Biochemist: What are we starting from?

The target is a Brevibacterium RimJ/RimL family protein N-acetyltransferase, possibly just one domain: MSTNDLDEMANLLGDCGLTWQMLNATAELEVGFHVKTSAQYFGFATEAAIACREYARSHALASRLVSIIHRDNRPSQRVAQKTGMSLDRSLTHSSPVHDVYSMDL

The binder is a nanobody, numbered sequentially along its chain: QVQLVESGGGLVQAGGSLRLSCAASGITLSDYVMAWYRQDPGKQRALVARIISEEVIEYDDSVKGRFTISRDNAKNTVHLQMNSLKPEDTAVYYCNAFRQRTLTLYWGQGTQVTVSS

Predicted starting complex, target first:
Amino acid sequence: MSTNDLDEMANLLGDCGLTWQMLNATAELEVGFHVKTSAQYFGFATEAAIACREYARSHALASRLVSIIHRDNRPSQRVAQKTGMSLDRSLTHSSPVHDVYSMDL
Amino acid sequence: QVQLVESGGGLVQAGGSLRLSCAASGITLSDYVMAWYRQDPGKQRALVARIISEEVIEYDDSVKGRFTISRDNAKNTVHLQMNSLKPEDTAVYYCNAFRQRTLTLYWGQGTQVTVSS
């Protein structure tokens, strides 16, 4: 699957993208994903998140990738874990109900 | 057609200064996260400095206190002021523009910086 195909898939699946977020006064590169519909889209969300991960890695955009996820958002937690992230207690978000997942790039 | 054109590189003695400039055409720089990267032979490009917003600027630890990134939106340019240069700063420096959420990325052609002892 080419880089252009992955970019098109990410755009088609909705709000999966890369943005810088401030965590502990440090800018961290966040992969954001929003699954708009059914369980089939969880699979597509994971593929889109992995594409964003590899895009960030291949372009050296950051040394670390993060995802900021509400504690009750189990589907997004599963997407982050399938993308290779784990809960990172060293990173805190200003909202106490959001956890930070991270991985090295 | 989008172009990023770097200038201001060259040969300088250790302890000296250089100012790199990146002129953009085909895009409006205020819509982009702008950065300077460096590339050593045989290595991946590595971040030197990034301006995410007017208040959020990131530097590699090796250049903190010596380099300053800035943006001039009126001239559609980004700059890297490089002070107290060391031989270890010798590299090709690239201007980079990244539009968040859309995965749009542009690179300049690079400008050589050489710092002699």
């Amino acid at each position: 699957m080419s880089t252009n195909d992955l970019d098109e898939m990410a755009n088609l699946l909705g709000d999966c993208g890369l943005t810088w977020q401030m965590l502990n006064a440090t800018a961290e590169l966040e992969v954001g994903f929003h699954v708009k519909t059914s369980a089939q889209y969880f699979g597509f969300a994971t593929e889109a998140a992995i594409a964003c991960r590899e895009y960030a890695r291949s372009h050296a955009l950051a040394s670390r990738l993060v995802s900021i996820i509400h504690r009750d958002n189990r589907p997004s937690q599963r997407v982050a874990q399938k993308t290779g992230m784990s809960l990172d207690r060293s990173l805190t978000h200003s909202s106490p109900v959001h956890d930070v997942y991270s991985m090295d790039l | 057609q989008v172009q990023l054109v770097e200038s201001g590189g060259g040969l300088v003695q250790a302890g000296g200064s250089l100012r790199l400039s990146c002129a953009a055409s085909g895009i409006t720089l205020s819509d982009y996260v702008m950065a300077w990267y460096r590339q050593d032979p045989g290595k991946q490009r590595a971040l030197v400095a990034r301006i995410i917003s007017e208040e959020v600027i990131e530097y590699d630890d090796s250049v903190k206190g010596r380099f300053t990134i800035s943006r001039d939106n009126a001239k559609n340019t980004v700059h890297l002021q490089m002070n107290s240069l060391k031989p270890e700063d010798t590299a090709v420096y690239y201007c980079n523009a990244f539009r968040q959420r859309t995965l749009t990325l542009y690179w300049g052609q690079g400008t050589q910086v050489t710092v002699s002892s």

Structural biologist: All structures and binding effects here are computed predictions, not measurements. The binder's V33, R50, I52 and Q100 gather around the target's strand residue W20. CDR3 runs along target L18 and T19 and reaches the helix bearing Y55 and H59, while framework Y37 meets the target's loop at A60.

Biochemist: The opening round is R101G, in CDR3, where arginine makes a backbone-to-backbone hydrogen bond with target L18. Would you expect it to destabilise the complex?

Structural biologist: No, the complex is likely stabilised. That bond stays, G101's backbone also bonds to target T19, and binder T102 pairs with L18's backbone. Glycine's flexibility probably lets the loop settle against the strand. This becomes the parent sequence.

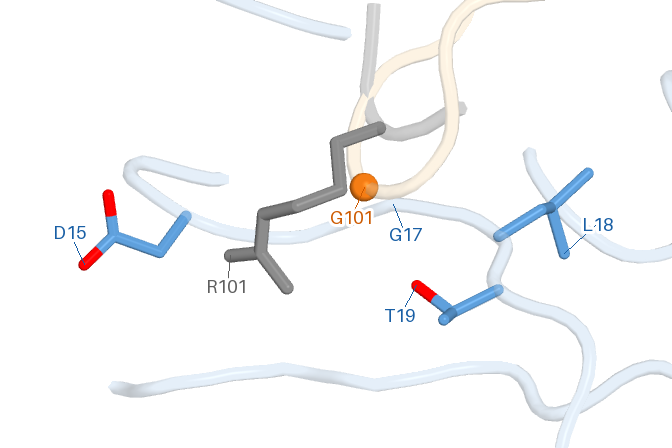
R101G beside target G17, L18 and T19, with the old side chain gray, the new one orange and target residues blue. Only one of the repeated predictions is pictured each time, with dashes for its possible hydrogen bonds; only those that persist from model to model count as bonds in the text.

Biochemist: Next door, Q100 lies against target T19 and W20 and hydrogen-bonds to W20's backbone. Should Q100I bind worse than the parent sequence?

Structural biologist: Yes, far worse by prediction, with no reliable placement of the binder. Isoleucine's side chain cannot hydrogen-bond, which may remove an anchor.

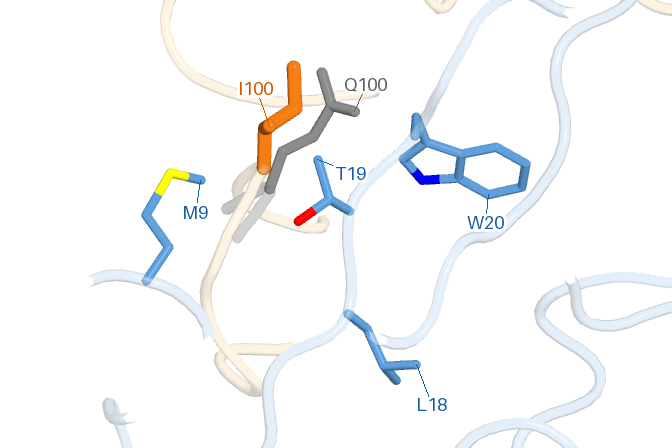
Q100I beside target L18, T19 and W20.

Biochemist: In CDR1, V33 touches target W20. True or false: V33I changes binding very little.

Structural biologist: False; predicted binding deteriorates. Isoleucine still touches W20, so the contacts don't explain the loss.

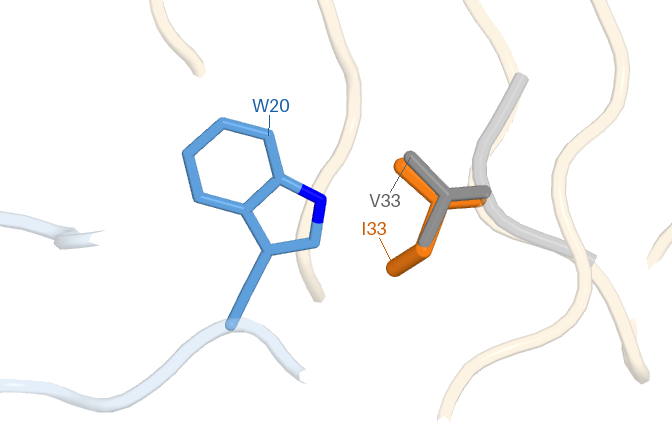
V33I beside target W20.

Biochemist: The binder's I52, in CDR2, also rests on target W20. Would I52P destabilise the complex?

Structural biologist: Yes, it is likely much less stable. Proline keeps no steady contact, and although binder L105 gains target L61, Y37 loses target A60 and framework Q44 loses its bond to target R57. Proline may both remove packing and distort CDR2.

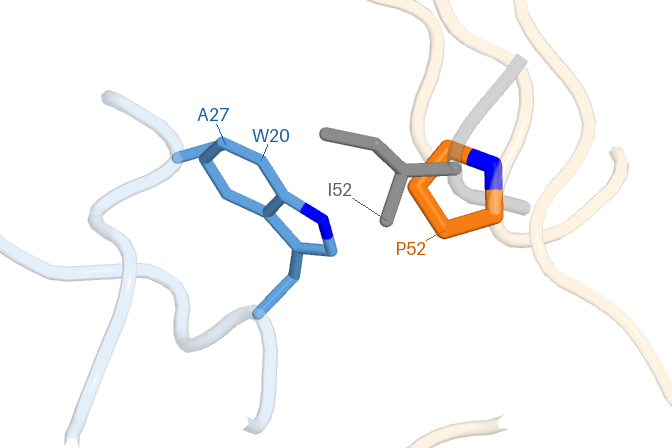
I52P near target W20 and A27.

Biochemist: Back to Q100, with its hold on target T19 and W20. Should Q100F bind worse?

Structural biologist: Yes, much worse in the model, which again finds no convincing arrangement. Both hydrophobic replacements fare badly, suggesting that glutamine's slim shape and polar amide matter.

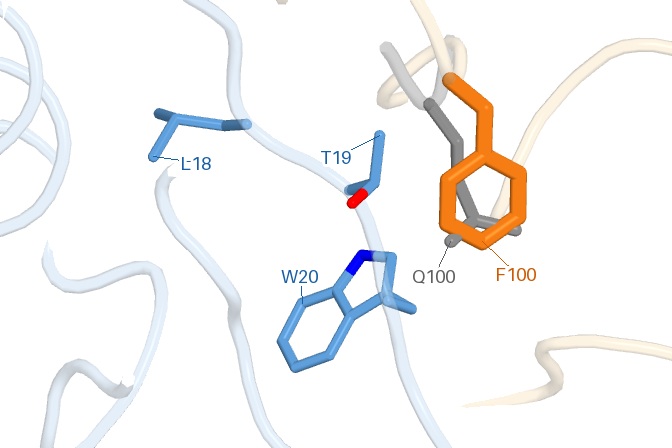
Q100F beside target L18, T19 and W20.

Biochemist: In the parent sequence, CDR3's L103 nestles among target L18, C52 and Y55, its backbone bonding to Y55. True or false: L103M makes little difference.

Structural biologist: False; computed binding weakens. Methionine keeps those contacts and adds target G17, but binder F98 shifts from L18 to Y55, and the G101–T19 and T102–L18 bonds disappear. The longer side chain may nudge CDR3 off the strand.

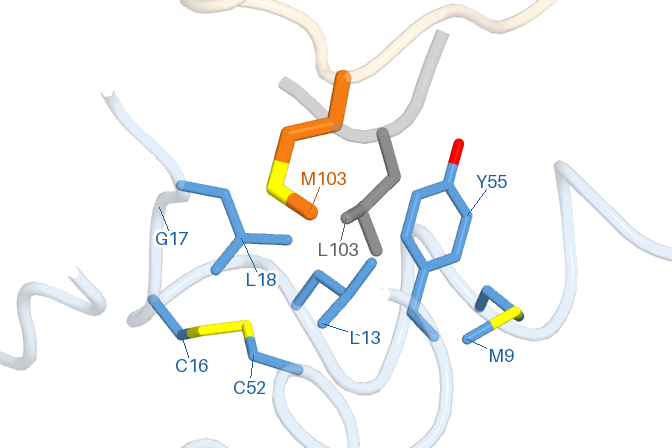
L103M among target G17, L18, C52 and Y55.

Biochemist: F98, also in CDR3, touches target L18, W20 and L61. Would you expect F98L to destabilise the complex?

Structural biologist: No, it likely stabilises it. Leucine touches only L18, but binder Y37 moves from target A60 to L61, packing there and bonding to its backbone. Binder L105 also reaches L61, while Q44 loses its bond to target R57. Removing the ring perhaps lets neighbours close around L61. The parent sequence now carries R101G/F98L.

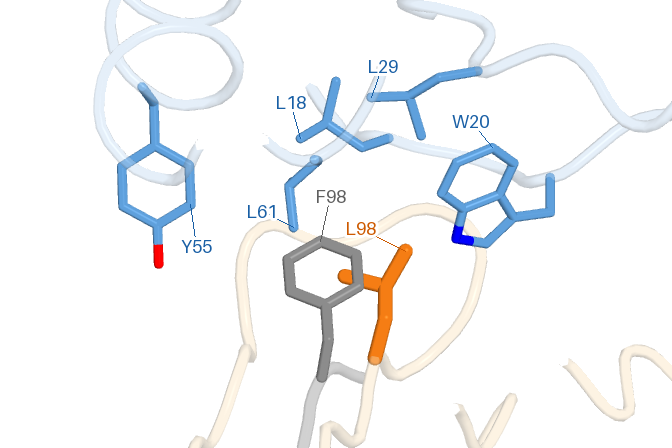
F98L among target L18, W20, Y55 and L61.

Biochemist: What about L103Y, replacing the leucine among target L18, C52 and Y55? Should it bind worse?

Structural biologist: Yes, worse than the parent sequence, the prediction says. Tyrosine keeps the Y55 contacts but trades L18 and C52 for target L13. Like methionine, it seems to fit this hydrophobic spot less well than leucine.

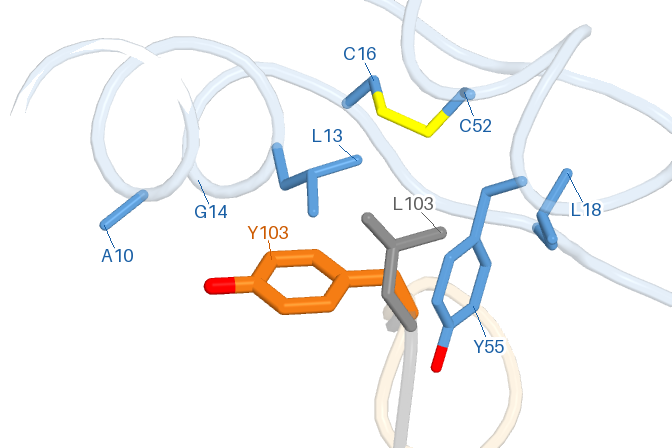
L103Y among target L13, L18, C52 and Y55.

Biochemist: G101's backbone bonds to target L18 and T19. True or false: G101Y barely changes binding.

Structural biologist: False; predicted binding falls sharply, and no dependable binding geometry emerges. A bulky ring may prevent the close backbone approach that glycine allows.

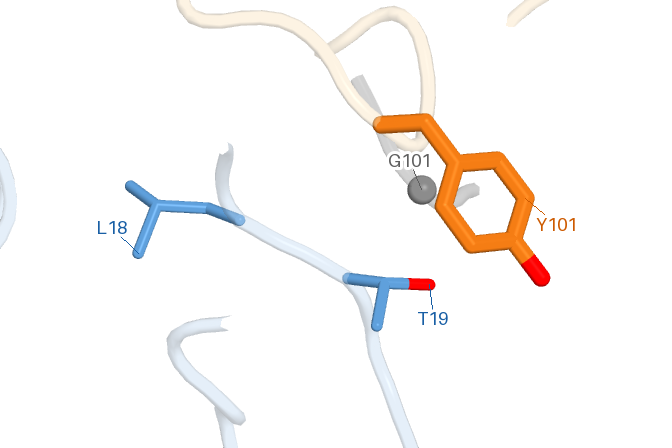
G101Y beside target L18 and T19.

Biochemist: V56, in CDR2, leans on target M22. Would V56R destabilise the complex?

Structural biologist: No, stability likely stays about the same. Arginine also leans on M22, presumably through its hydrocarbon stem. The parent sequence keeps valine.

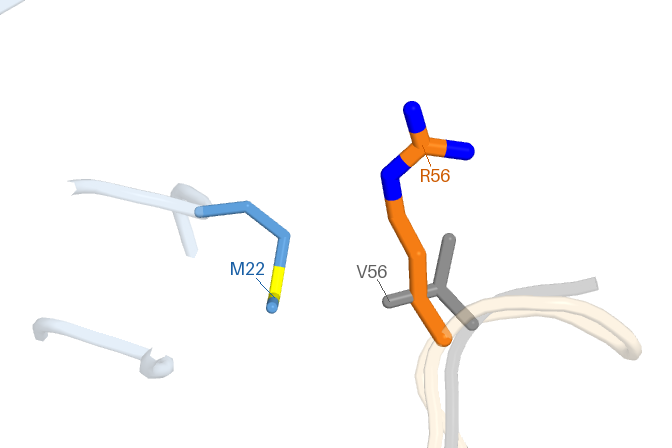
V56R beside target M22.

Biochemist: Nearby, binder E58 touches target A27 in the parent sequence. Should E58F bind worse?

Structural biologist: Yes, it is expected to. Phenylalanine finds no lasting contact, so the swap apparently gives up a soluble, charged side chain for nothing.

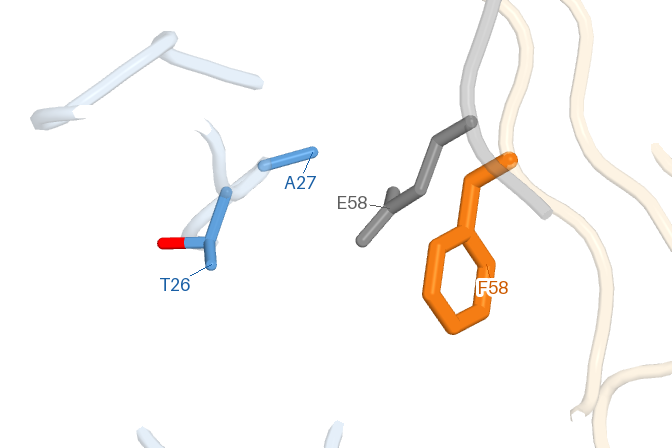
E58F near target T26 and A27.

Biochemist: True or false: E58W, at that same contact with target A27, changes binding very little.

Structural biologist: False; modelled binding deteriorates, even though tryptophan touches target M22, T26 and A27. Wider contact need not help, and with both aromatics losing, this position may prefer a polar residue.

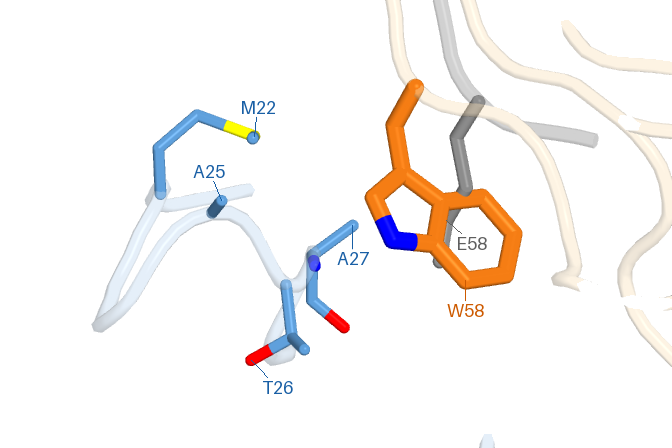
E58W beside target M22, T26 and A27.

Biochemist: In CDR3, T102 pairs backbone to backbone with target L18. Would you expect T102Y to destabilise the complex?

Structural biologist: Yes, the complex is likely destabilised. The bond survives and the ring adds no contact, so the cause is unclear.

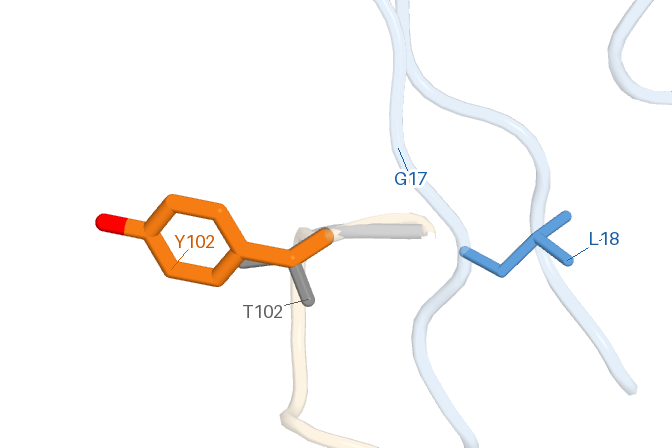
T102Y beside target G17 and L18.

Biochemist: L98 sits against target L18. Should L98K bind worse than the parent sequence?

Structural biologist: Yes, it is predicted to. Lysine keeps that contact and adds a hydrogen bond to L18's backbone, but this probably cannot repay placing a charge in hydrophobic surroundings.

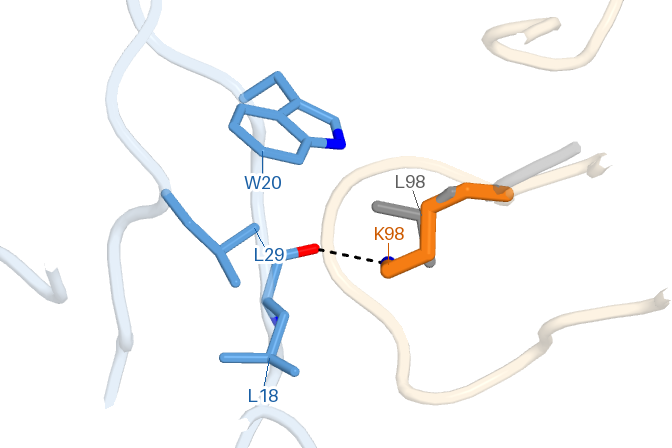
L98K among target L18, W20 and L29.

Biochemist: Return to G101 and its backbone bonds with target L18 and T19. True or false: G101T has little effect.

Structural biologist: False; computed binding is far worse, with no trustworthy placement. Arginine, tyrosine and threonine all trail glycine, so even a modest side chain seems to hinder the loop's fit.

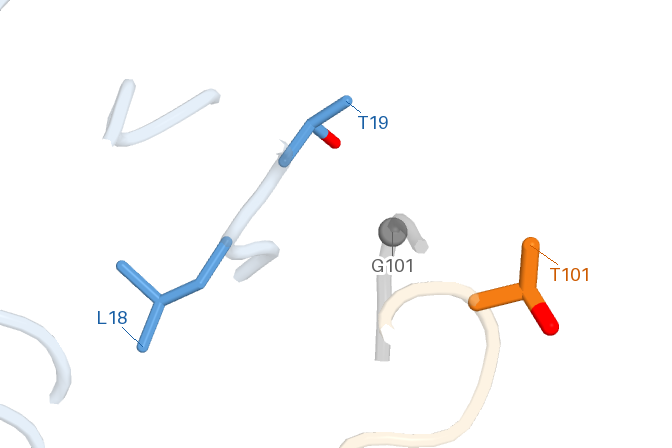
G101T beside target L18 and T19.

Biochemist: CDR3's R99 only grazes target L18. Would R99K destabilise the complex?

Structural biologist: No, stability is likely about unchanged. Lysine grazes L18 too and preserves the charge, so little differs at the interface. Arginine stays.

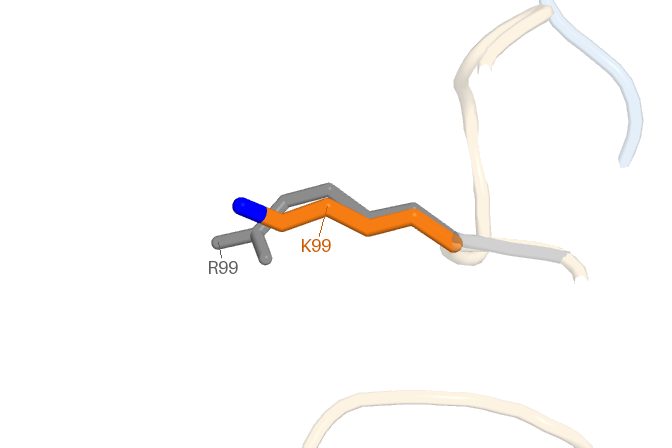
R99K, with no target residue close enough to draw.

Biochemist: Which design comes out best overall?

Structural biologist: R101G/F98L, predicted to bind far better than the starting design, though its modelled interface is only moderately certain.

Its sequence is: QVQLVESGGGLVQAGGSLRLSCAASGITLSDYVMAWYRQDPGKQRALVARIISEEVIEYDDSVKGRFTISRDNAKNTVHLQMNSLKPEDTAVYYCNALRQGTLTLYWGQGTQVTVSS

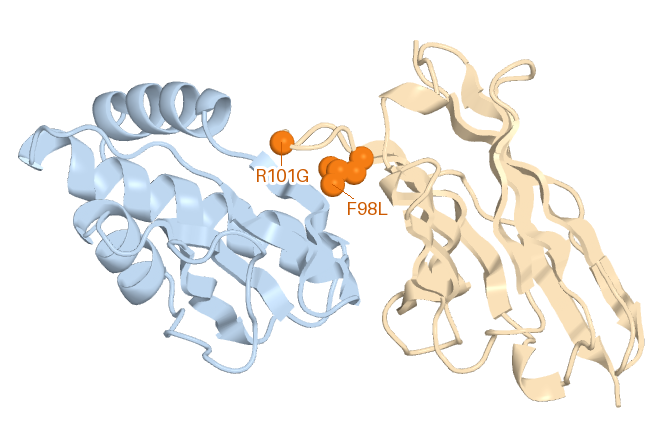
The final complex, with the target pale blue, the binder pale orange and the changed positions as orange spheres.

Biochemist: So what does this target want from a binder?

Structural biologist: The predictions favor a CDR3 that hugs the target's L18–W20 strand, with glutamine at 100 for its hydrogen bond, glycine at 101 for a close approach and threonine at 102. They favor leucine at 98 against target L18, and at 103 among L18, C52 and Y55. Binder V33 and I52 suit target W20, while Y37, L105 and W107 surround target L61, though those three were never varied. Position 56 tolerates arginine, and 99 tolerates lysine.

They argue against hydrophobic replacements at 100, side chains at 101, larger residues at 33, 102 or 103, lysine at 98, proline at 52 and aromatics at 58. Close backbone pairing and well-sized hydrophobic side chains appear to matter more than extra contacts.